Client: Which surface of the target, a Streptomyces DUF3558 domain-containing protein, does my 73-residue minibinder cover?

The target sequence: MGATLLVGCGGDDDEPSGPAELSAAEVCPGGMLGPDAVRGLEKVTEATVFAPPENGENPGVTWVAGVLARGYAKAGGSLGGQACRATPLDEKNRRKVSVTFEIQSELQRTGENSESGKGHYWEYDLGRNALAISRQAQLFFDCASSKLAGPDKAVPVAASVSVANGSEANELELREANLAIVHSAALAMAKELGCKDNGGLPDKLVVKEKAAPTA

The starting binder: GIFRYIFFATKDGKPKLVVVRYNEDTGNALIHIYPYTDADPDFLDPDDADERIEVENEDDLFDAILDLFFGDD

Predicted structure:
Amino acid sequence: MGATLLVGCGGDDDEPSGPAELSAAEVCPGGMLGPDAVRGLEKVTEATVFAPPENGENPGVTWVAGVLARGYAKAGGSLGGQACRATPLDEKNRRKVSVTFEIQSELQRTGENSESGKGHYWEYDLGRNALAISRQAQLFFDCASSKLAGPDKAVPVAASVSVANGSEANELELREANLAIVHSAALAMAKELGCKDNGGLPDKLVVKEKAAPTA
Amino acid sequence: GIFRYIFFATKDGKPKLVVVRYNEDTGNALIHIYPYTDADPDFLDPDDADERIEVENEDDLFDAILDLFFGDD
Repeated sequence: MGATLLVGCGGDDDEPSGPAELSAAEVCPGGMLGPDAVRGLEKVTEATVFAPPENGENPGVTWVAGVLARGYAKAGGSLGGQACRATPLDEKNRRKVSVTFEIQSELQRTGENSESGKGHYWEYDLGRNALAISRQAQLFFDCASSKLAGPDKAVPVAASVSVANGSEANELELREANLAIVHSAALAMAKELGCKDNGGLPDKLVVKEKAAPTA
Repeated sequence: GIFRYIFFATKDGKPKLVVVRYNEDTGNALIHIYPYTDADPDFLDPDDADERIEVENEDDLFDAILDLFFGDD
């Protein structure tokens, strides 16, 4: 039993369960979502109340950092994990948000054979690059860490947020909400991994668009 | 209870979605490996998994996933 579970149960020894519902600030563990990201989550889901996750569903950045580090040590990358999944409490609201991390492949990092961003996403000056639409954002950053390749060699990490059943209308407010979510999560991961200079990620998001989709 | 973890891995250039269900009461875990999909994992049919693996405890779970994707042939 973790201290978080005891706080969630109100401290009673015989409390049968944790909270029946969670706020946007509570659904992702470890403070992964700062205040702007919390508002972003509420915006993209149109929800302020979320279902308790299934056990293990929201292990947080600490657990996923271990996944990244162990995967890198054994295979040089290609293993990733889900740190949080936020499910609105209202079952009719199917806009679930997933926050994931992975080590980028060489092809994704260079973009030469990548189709993830060119012509299909708004691009932003954040980290190495960031991409967003109303239902998804990705943030790419380079992590030099003793937990990965050592303090002098950066390893490319991708943070992603996706909104199941999200809007197909590429609305400014929704894509910027996704950027706020993915920036907050990526910064938390960079700190957890001990990335040099937080992987080049700023503590405060400044939205600076580089390109709009062409197609 | 049962814990559900979601992993992503790439093997032979093909992305995979890995769903792990760990039973803390028995110490056993069941790993289902799917071709990568954007589909909500709640709706993936276990019978559609490419592989099914059982492990005895949570520490072995991570090693089993790594051995599966990055271990010797």

Consultant: It covers an exposed strand edge, the neighbouring helix and nearby loops. The binder's first strand pairs with the target's Gly80 and Gln82, its side chains meet the target's Trp63, Val67 and Leu79, and its helix lies against the target's Arg70 and Lys74. All structures and outcomes here are computed, and none has been tested experimentally.

Client: The first trial is R4N with D42Y. Should I order it?

Consultant: No, it is predicted to bind worse than the start. The binder's Arg4 forms salt bridges with the target's Glu54 and Glu57, and its Asp42 with the target's Lys96. Neutral replacements cannot supply these, which may explain the drop, but the variant has no reliable pose.

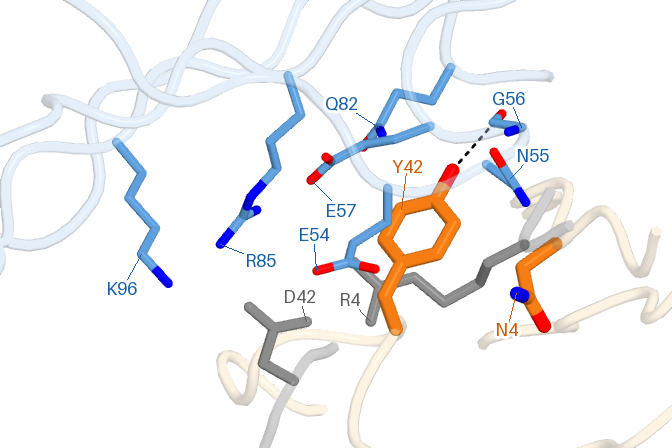
R4N and D42Y near the target's Glu54, Glu57 and Lys96, with old side chains gray, new ones orange and target residues blue. Dashes in these pictures mark polar contacts in a single prediction; a bond that most other predictions lack is treated as absent in the text.

Client: Would you keep I2E or drop it?

Consultant: Either way; predicted binding doesn't shift. Isoleucine and glutamate both just graze the target's Asn55, so this position seems to contribute little. We stay with the start.

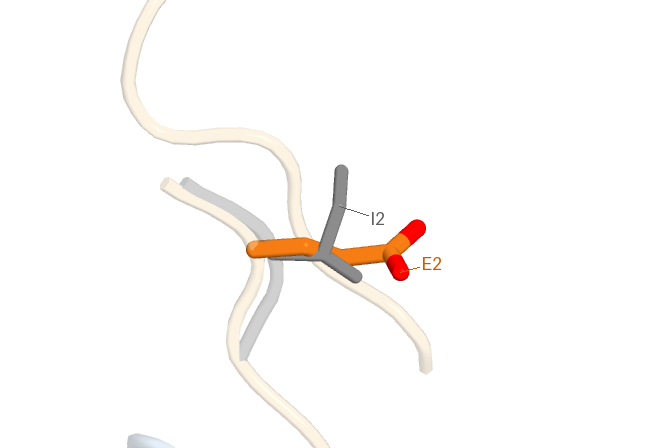
I2E, with no target residue near enough to draw.

Client: Do F7Y and D42H together leave affinity intact?

Consultant: No, predicted affinity drops. The binder's Phe7 rests against the target's Trp63, Val67 and Leu79, a greasy patch that may not welcome a hydroxyl. Histidine also removes the acid facing the target's Lys96. The new pose is uncertain, and either mutation could be responsible.

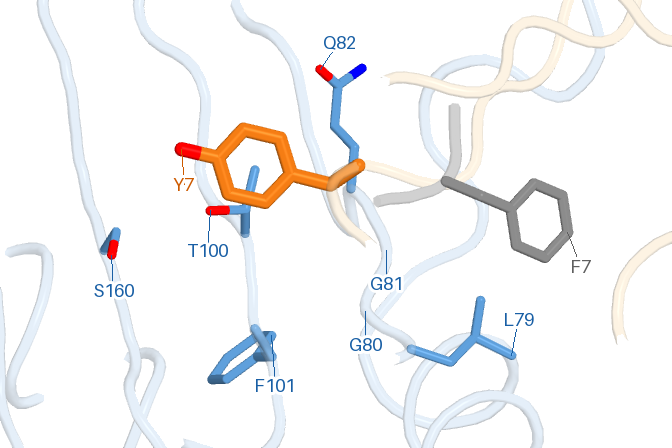
F7Y laid onto the earlier design's pose, near the target's Leu79, Gly80, Gly81 and Gln82.

Client: Is A9M with D42N better or worse?

Consultant: Worse in the prediction, with no dependable pose. The binder's Ala9 only brushes the target's Ser78 and Leu79, and methionine may not fit there. Asparagine keeps Asp42's shape but lacks its charge, another possible cause.

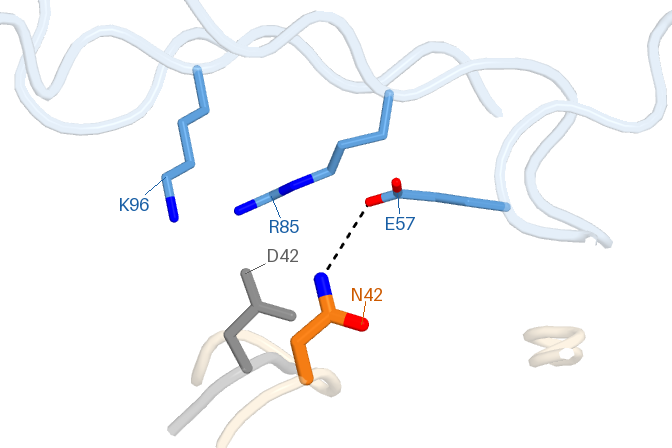
D42N near the target's Glu57, Arg85 and Lys96.

Client: Is Y5F with F70K worth keeping?

Consultant: Predicted binding is unchanged, so the start stands. The binder's Phe5 meets the target's Gly56 and Trp63 just as tyrosine does. Its Lys70 gives up phenylalanine's packing on the target's Ala75 and Leu79, only skimming Ala75. However, the pose shifts, and the binder's Asp60 and Asp63 gain salt bridges to the target's Arg70, perhaps compensating.

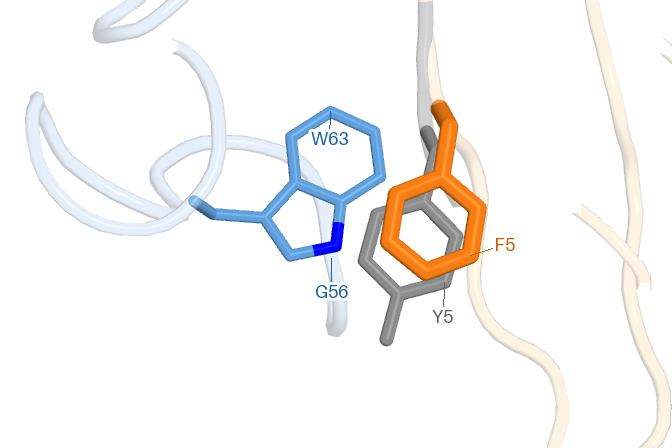
Y5F beside the target's Gly56 and Trp63.

Client: Does affinity survive V20A?

Consultant: Predicted affinity actually increases, making this the best design so far. Neither valine nor alanine, on the binder's second strand, makes lasting contact with the target. The binder's Phe70 trades the target's Ala75 for Lys74, but the contacts don't really explain the gain.

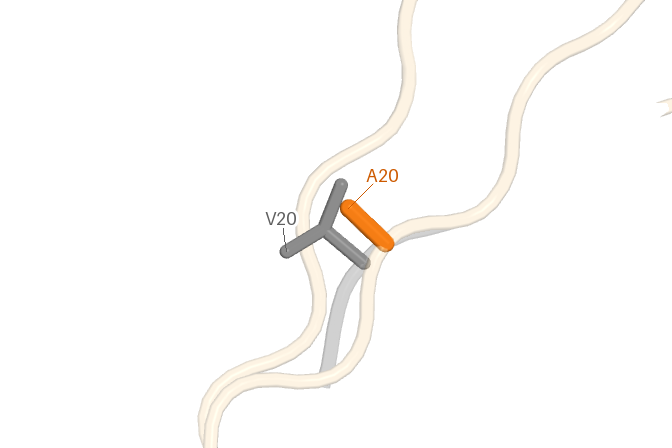
V20A, with no target residue close enough to show.

Client: Should I order I2A with I65V on top of that?

Consultant: No, expect weaker binding than the best design so far. The binder's Ile2 and Ile65 only lightly touch the target's Asn55 and Leu79, respectively. Trimming them might cost packing, but without a trustworthy pose the cause is unclear.

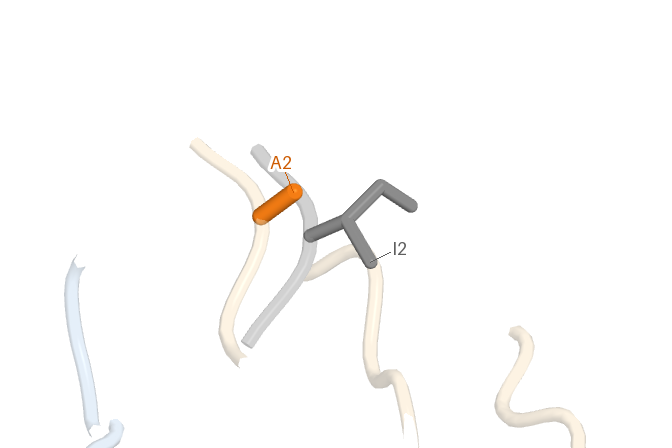
I2A, with no target residue within drawing range.

Client: Keep or drop the combination of Y5T, D40E, D42Y and L66F?

Consultant: Drop it; predicted binding suffers badly, and no convincing pose emerges. Threonine removes the ring lying on the target's Trp63. Glutamate lengthens the acid paired with the target's Arg85 and Lys96, and phenylalanine adds bulk against the target's Arg70 and Lys74. The binder's Asp42 has no steady contact in the best design so far. The blame cannot be apportioned.

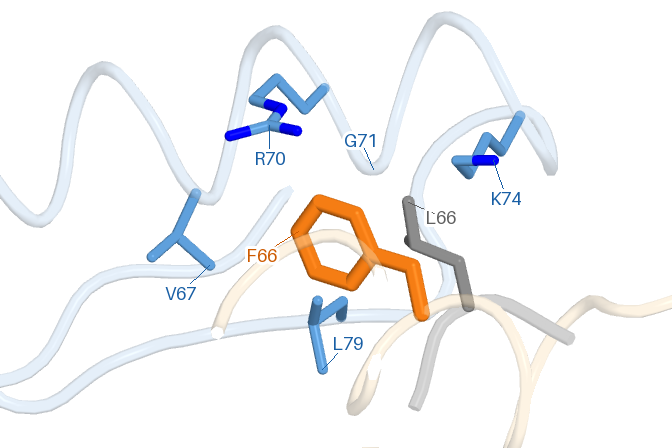
L66F near the target's Val67, Arg70, Gly71, Lys74 and Leu79.

Client: Do F8Y and Y36R preserve affinity?

Consultant: They raise it in the prediction, so both carry forward. In a binder loop, Arg36 forms a salt bridge with the target's Glu102, where tyrosine has no stable contact. The binder's Tyr8 retains phenylalanine's backbone hydrogen bond to the target's Gly80 and its packing on Gly80, Gly81, Gln82 and Thr100. The new charge pair is the likelier cause, though it isn't tested alone.

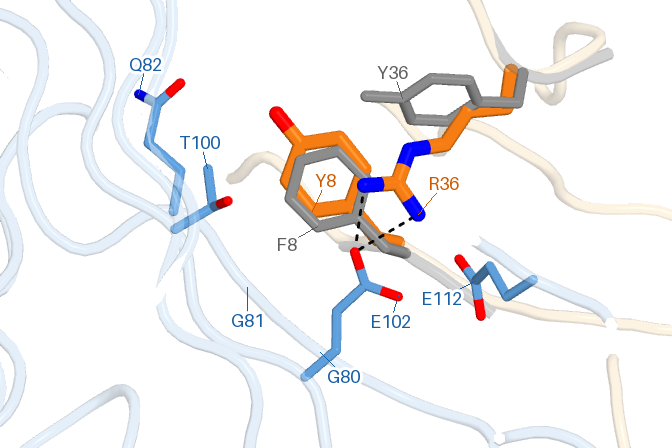
F8Y and Y36R near the target's Gly80, Gly81, Thr100 and Glu102.

Client: Would a variant with F7L, T10I, A39K and L68V bind better or worse?

Consultant: Better, as modelled, and it becomes the best design so far. The binder's Leu7 still packs against the target's Trp63 and Val67, though it lets go of Leu79, so a ring appears unnecessary. Its Ile10 keeps threonine's backbone hydrogen bond to the target's Ser78. Binder positions 39 and 68 make no steady target contact before or after, and nothing here clearly explains the gain.

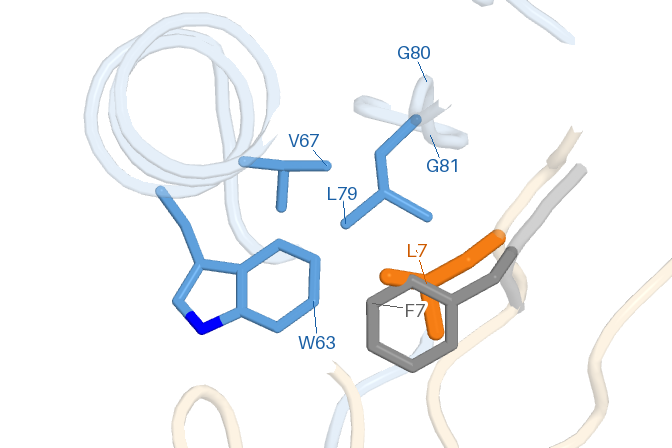
F7L near the target's Trp63, Val67 and Leu79.

Client: Would you keep D63L with D73N?

Consultant: It makes no difference to computed binding, so neither carries forward. The binder's Asp63 loses its salt bridge with the target's Arg70, which leucine hardly reaches. Binder position 73 has no lasting contact either way. That bridge looks dispensable, perhaps because exposed charges are well solvated anyway.

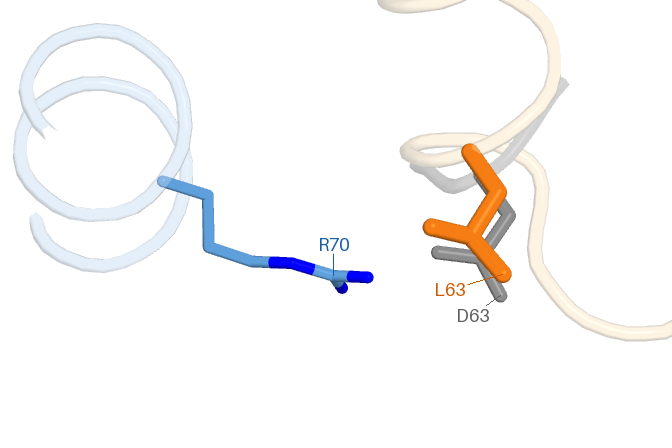
D63L beside the target's Arg70.

Client: Does affinity hold with F62V and F70Y?

Consultant: It is predicted to rise, and both join the best design so far. On the binder's helix, the smaller Val62 still contacts the target's Trp63, Val67 and Arg70, losing Gly66. The binder's Tyr70 stays on the target's Lys74, Ala75 and Ser78, leaves Leu79 and adds a hydrogen bond to the Ser78 backbone. The binder's Leu66 now reaches that Leu79. The hydrogen bond plausibly helps, but so might the repacking.

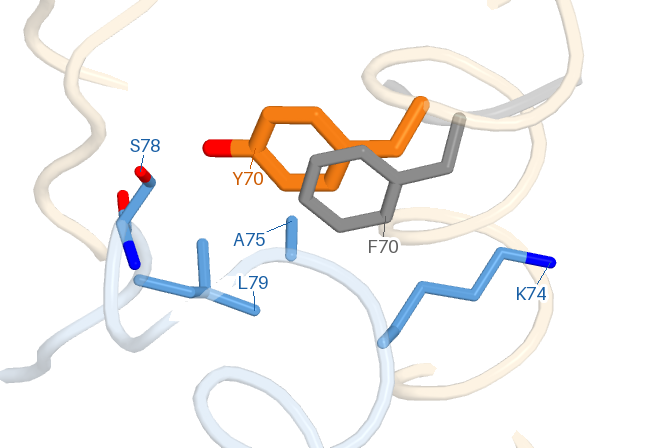
F70Y near the target's Lys74, Ala75, Ser78 and Leu79.

Client: What about ordering Y8F with I65F?

Consultant: Yes, predicted binding improves, so both carry forward. Restoring the binder's Phe8 preserves the bond to the target's Gly80 and the packing on Gly80, Gly81, Thr100 and Glu102, suggesting the hydroxyl is unnecessary. The binder's Phe65 meets the target's Leu79, as isoleucine does, while an apparently marginal contact from the binder's Leu7 to that leucine disappears. The larger ring may cover Leu79 better, but the mutations aren't separated.

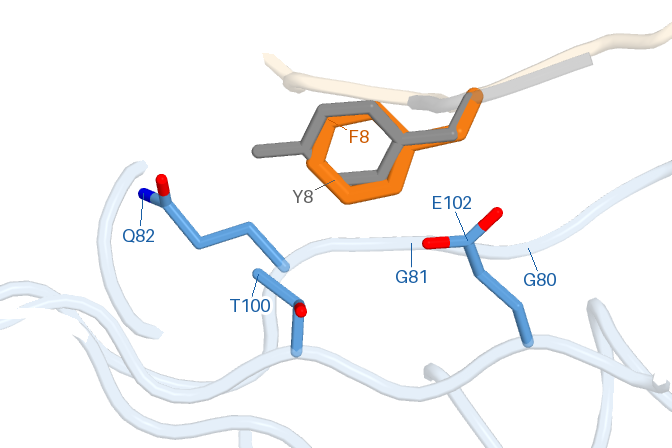
Y8F near the target's Gly80, Gly81, Thr100 and Glu102.

Client: Keep or drop R4N with Y5F?

Consultant: Drop it; modelled binding suffers. The binder's Asn4 keeps the backbone hydrogen bond to the target's Asn55, and its Phe5 keeps the packing on Gly56, Pro59 and Trp63. Arg4 shows no salt bridges in the best design so far, so the contacts leave this unexplained. Losing a positive charge near an acidic target loop is one possibility.

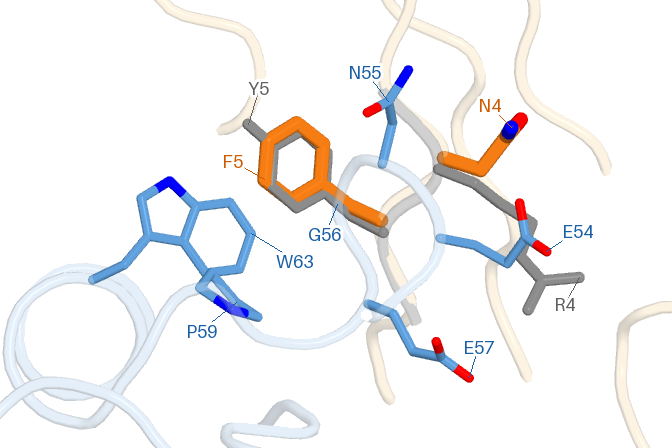
R4N and Y5F near the target's Glu54, Asn55, Glu57 and Trp63.

Client: Does L7T leave affinity intact?

Consultant: No, predicted affinity falls sharply. The binder's Leu7 touches the target's Trp63 and Val67, while threonine reaches only Trp63. The binder's Phe65 and Leu66 also lose the target's Leu79. A short, polar side chain probably leaves this hydrophobic patch underfilled and loosens the helix beside it.

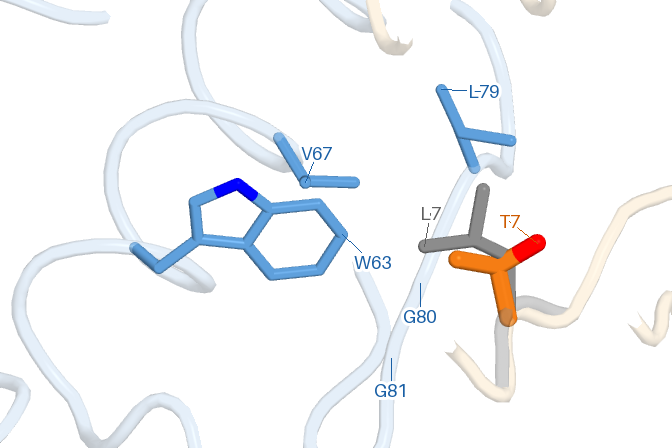
L7T near the target's Trp63, Val67 and Leu79.

Client: Which design comes out best overall?

Consultant: The one carrying F7L, T10I, V20A, Y36R, A39K, F62V, I65F, L68V and F70Y. It is predicted to bind far better than the start, with a confidently modelled interface.

Its sequence: GIFRYILFAIKDGKPKLVVARYNEDTGNALIHIYPRTDKDPDFLDPDDADERIEVENEDDLVDAFLDVFYGDD

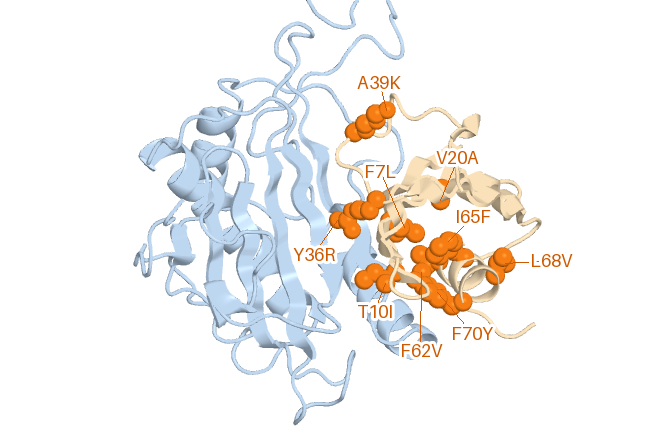
The final complex, with the target pale blue, the binder pale orange and side chains that differ from the start as orange spheres.

Client: So what does this target want from a binder?

Consultant: The predictions favor a strand whose backbone bonds, through binder positions 4, 6, 8 and 10, to the target's Asn55, Gln82, Gly80 and Ser78. They favor aromatic rings at binder positions 5 and 8, and a sizeable nonpolar side chain at 7, leucine or phenylalanine, against the target's Trp63 and Val67. On the binder's helix, Val62, Phe65 and Leu66 complete the hydrophobic cover, and Tyr70 adds a hydrogen bond.

Around that core, they favor the binder's Arg36 facing the target's Glu102, and acids facing the target's Arg85, Lys96, Arg70 and Lys74, though the binder's Asp63 seems optional. The clearest thing to avoid is a small polar residue at binder position 7. Be wary too of replacing the binder's Arg4 or Asp42: every such trial is predicted to bind worse, although always with other mutations present.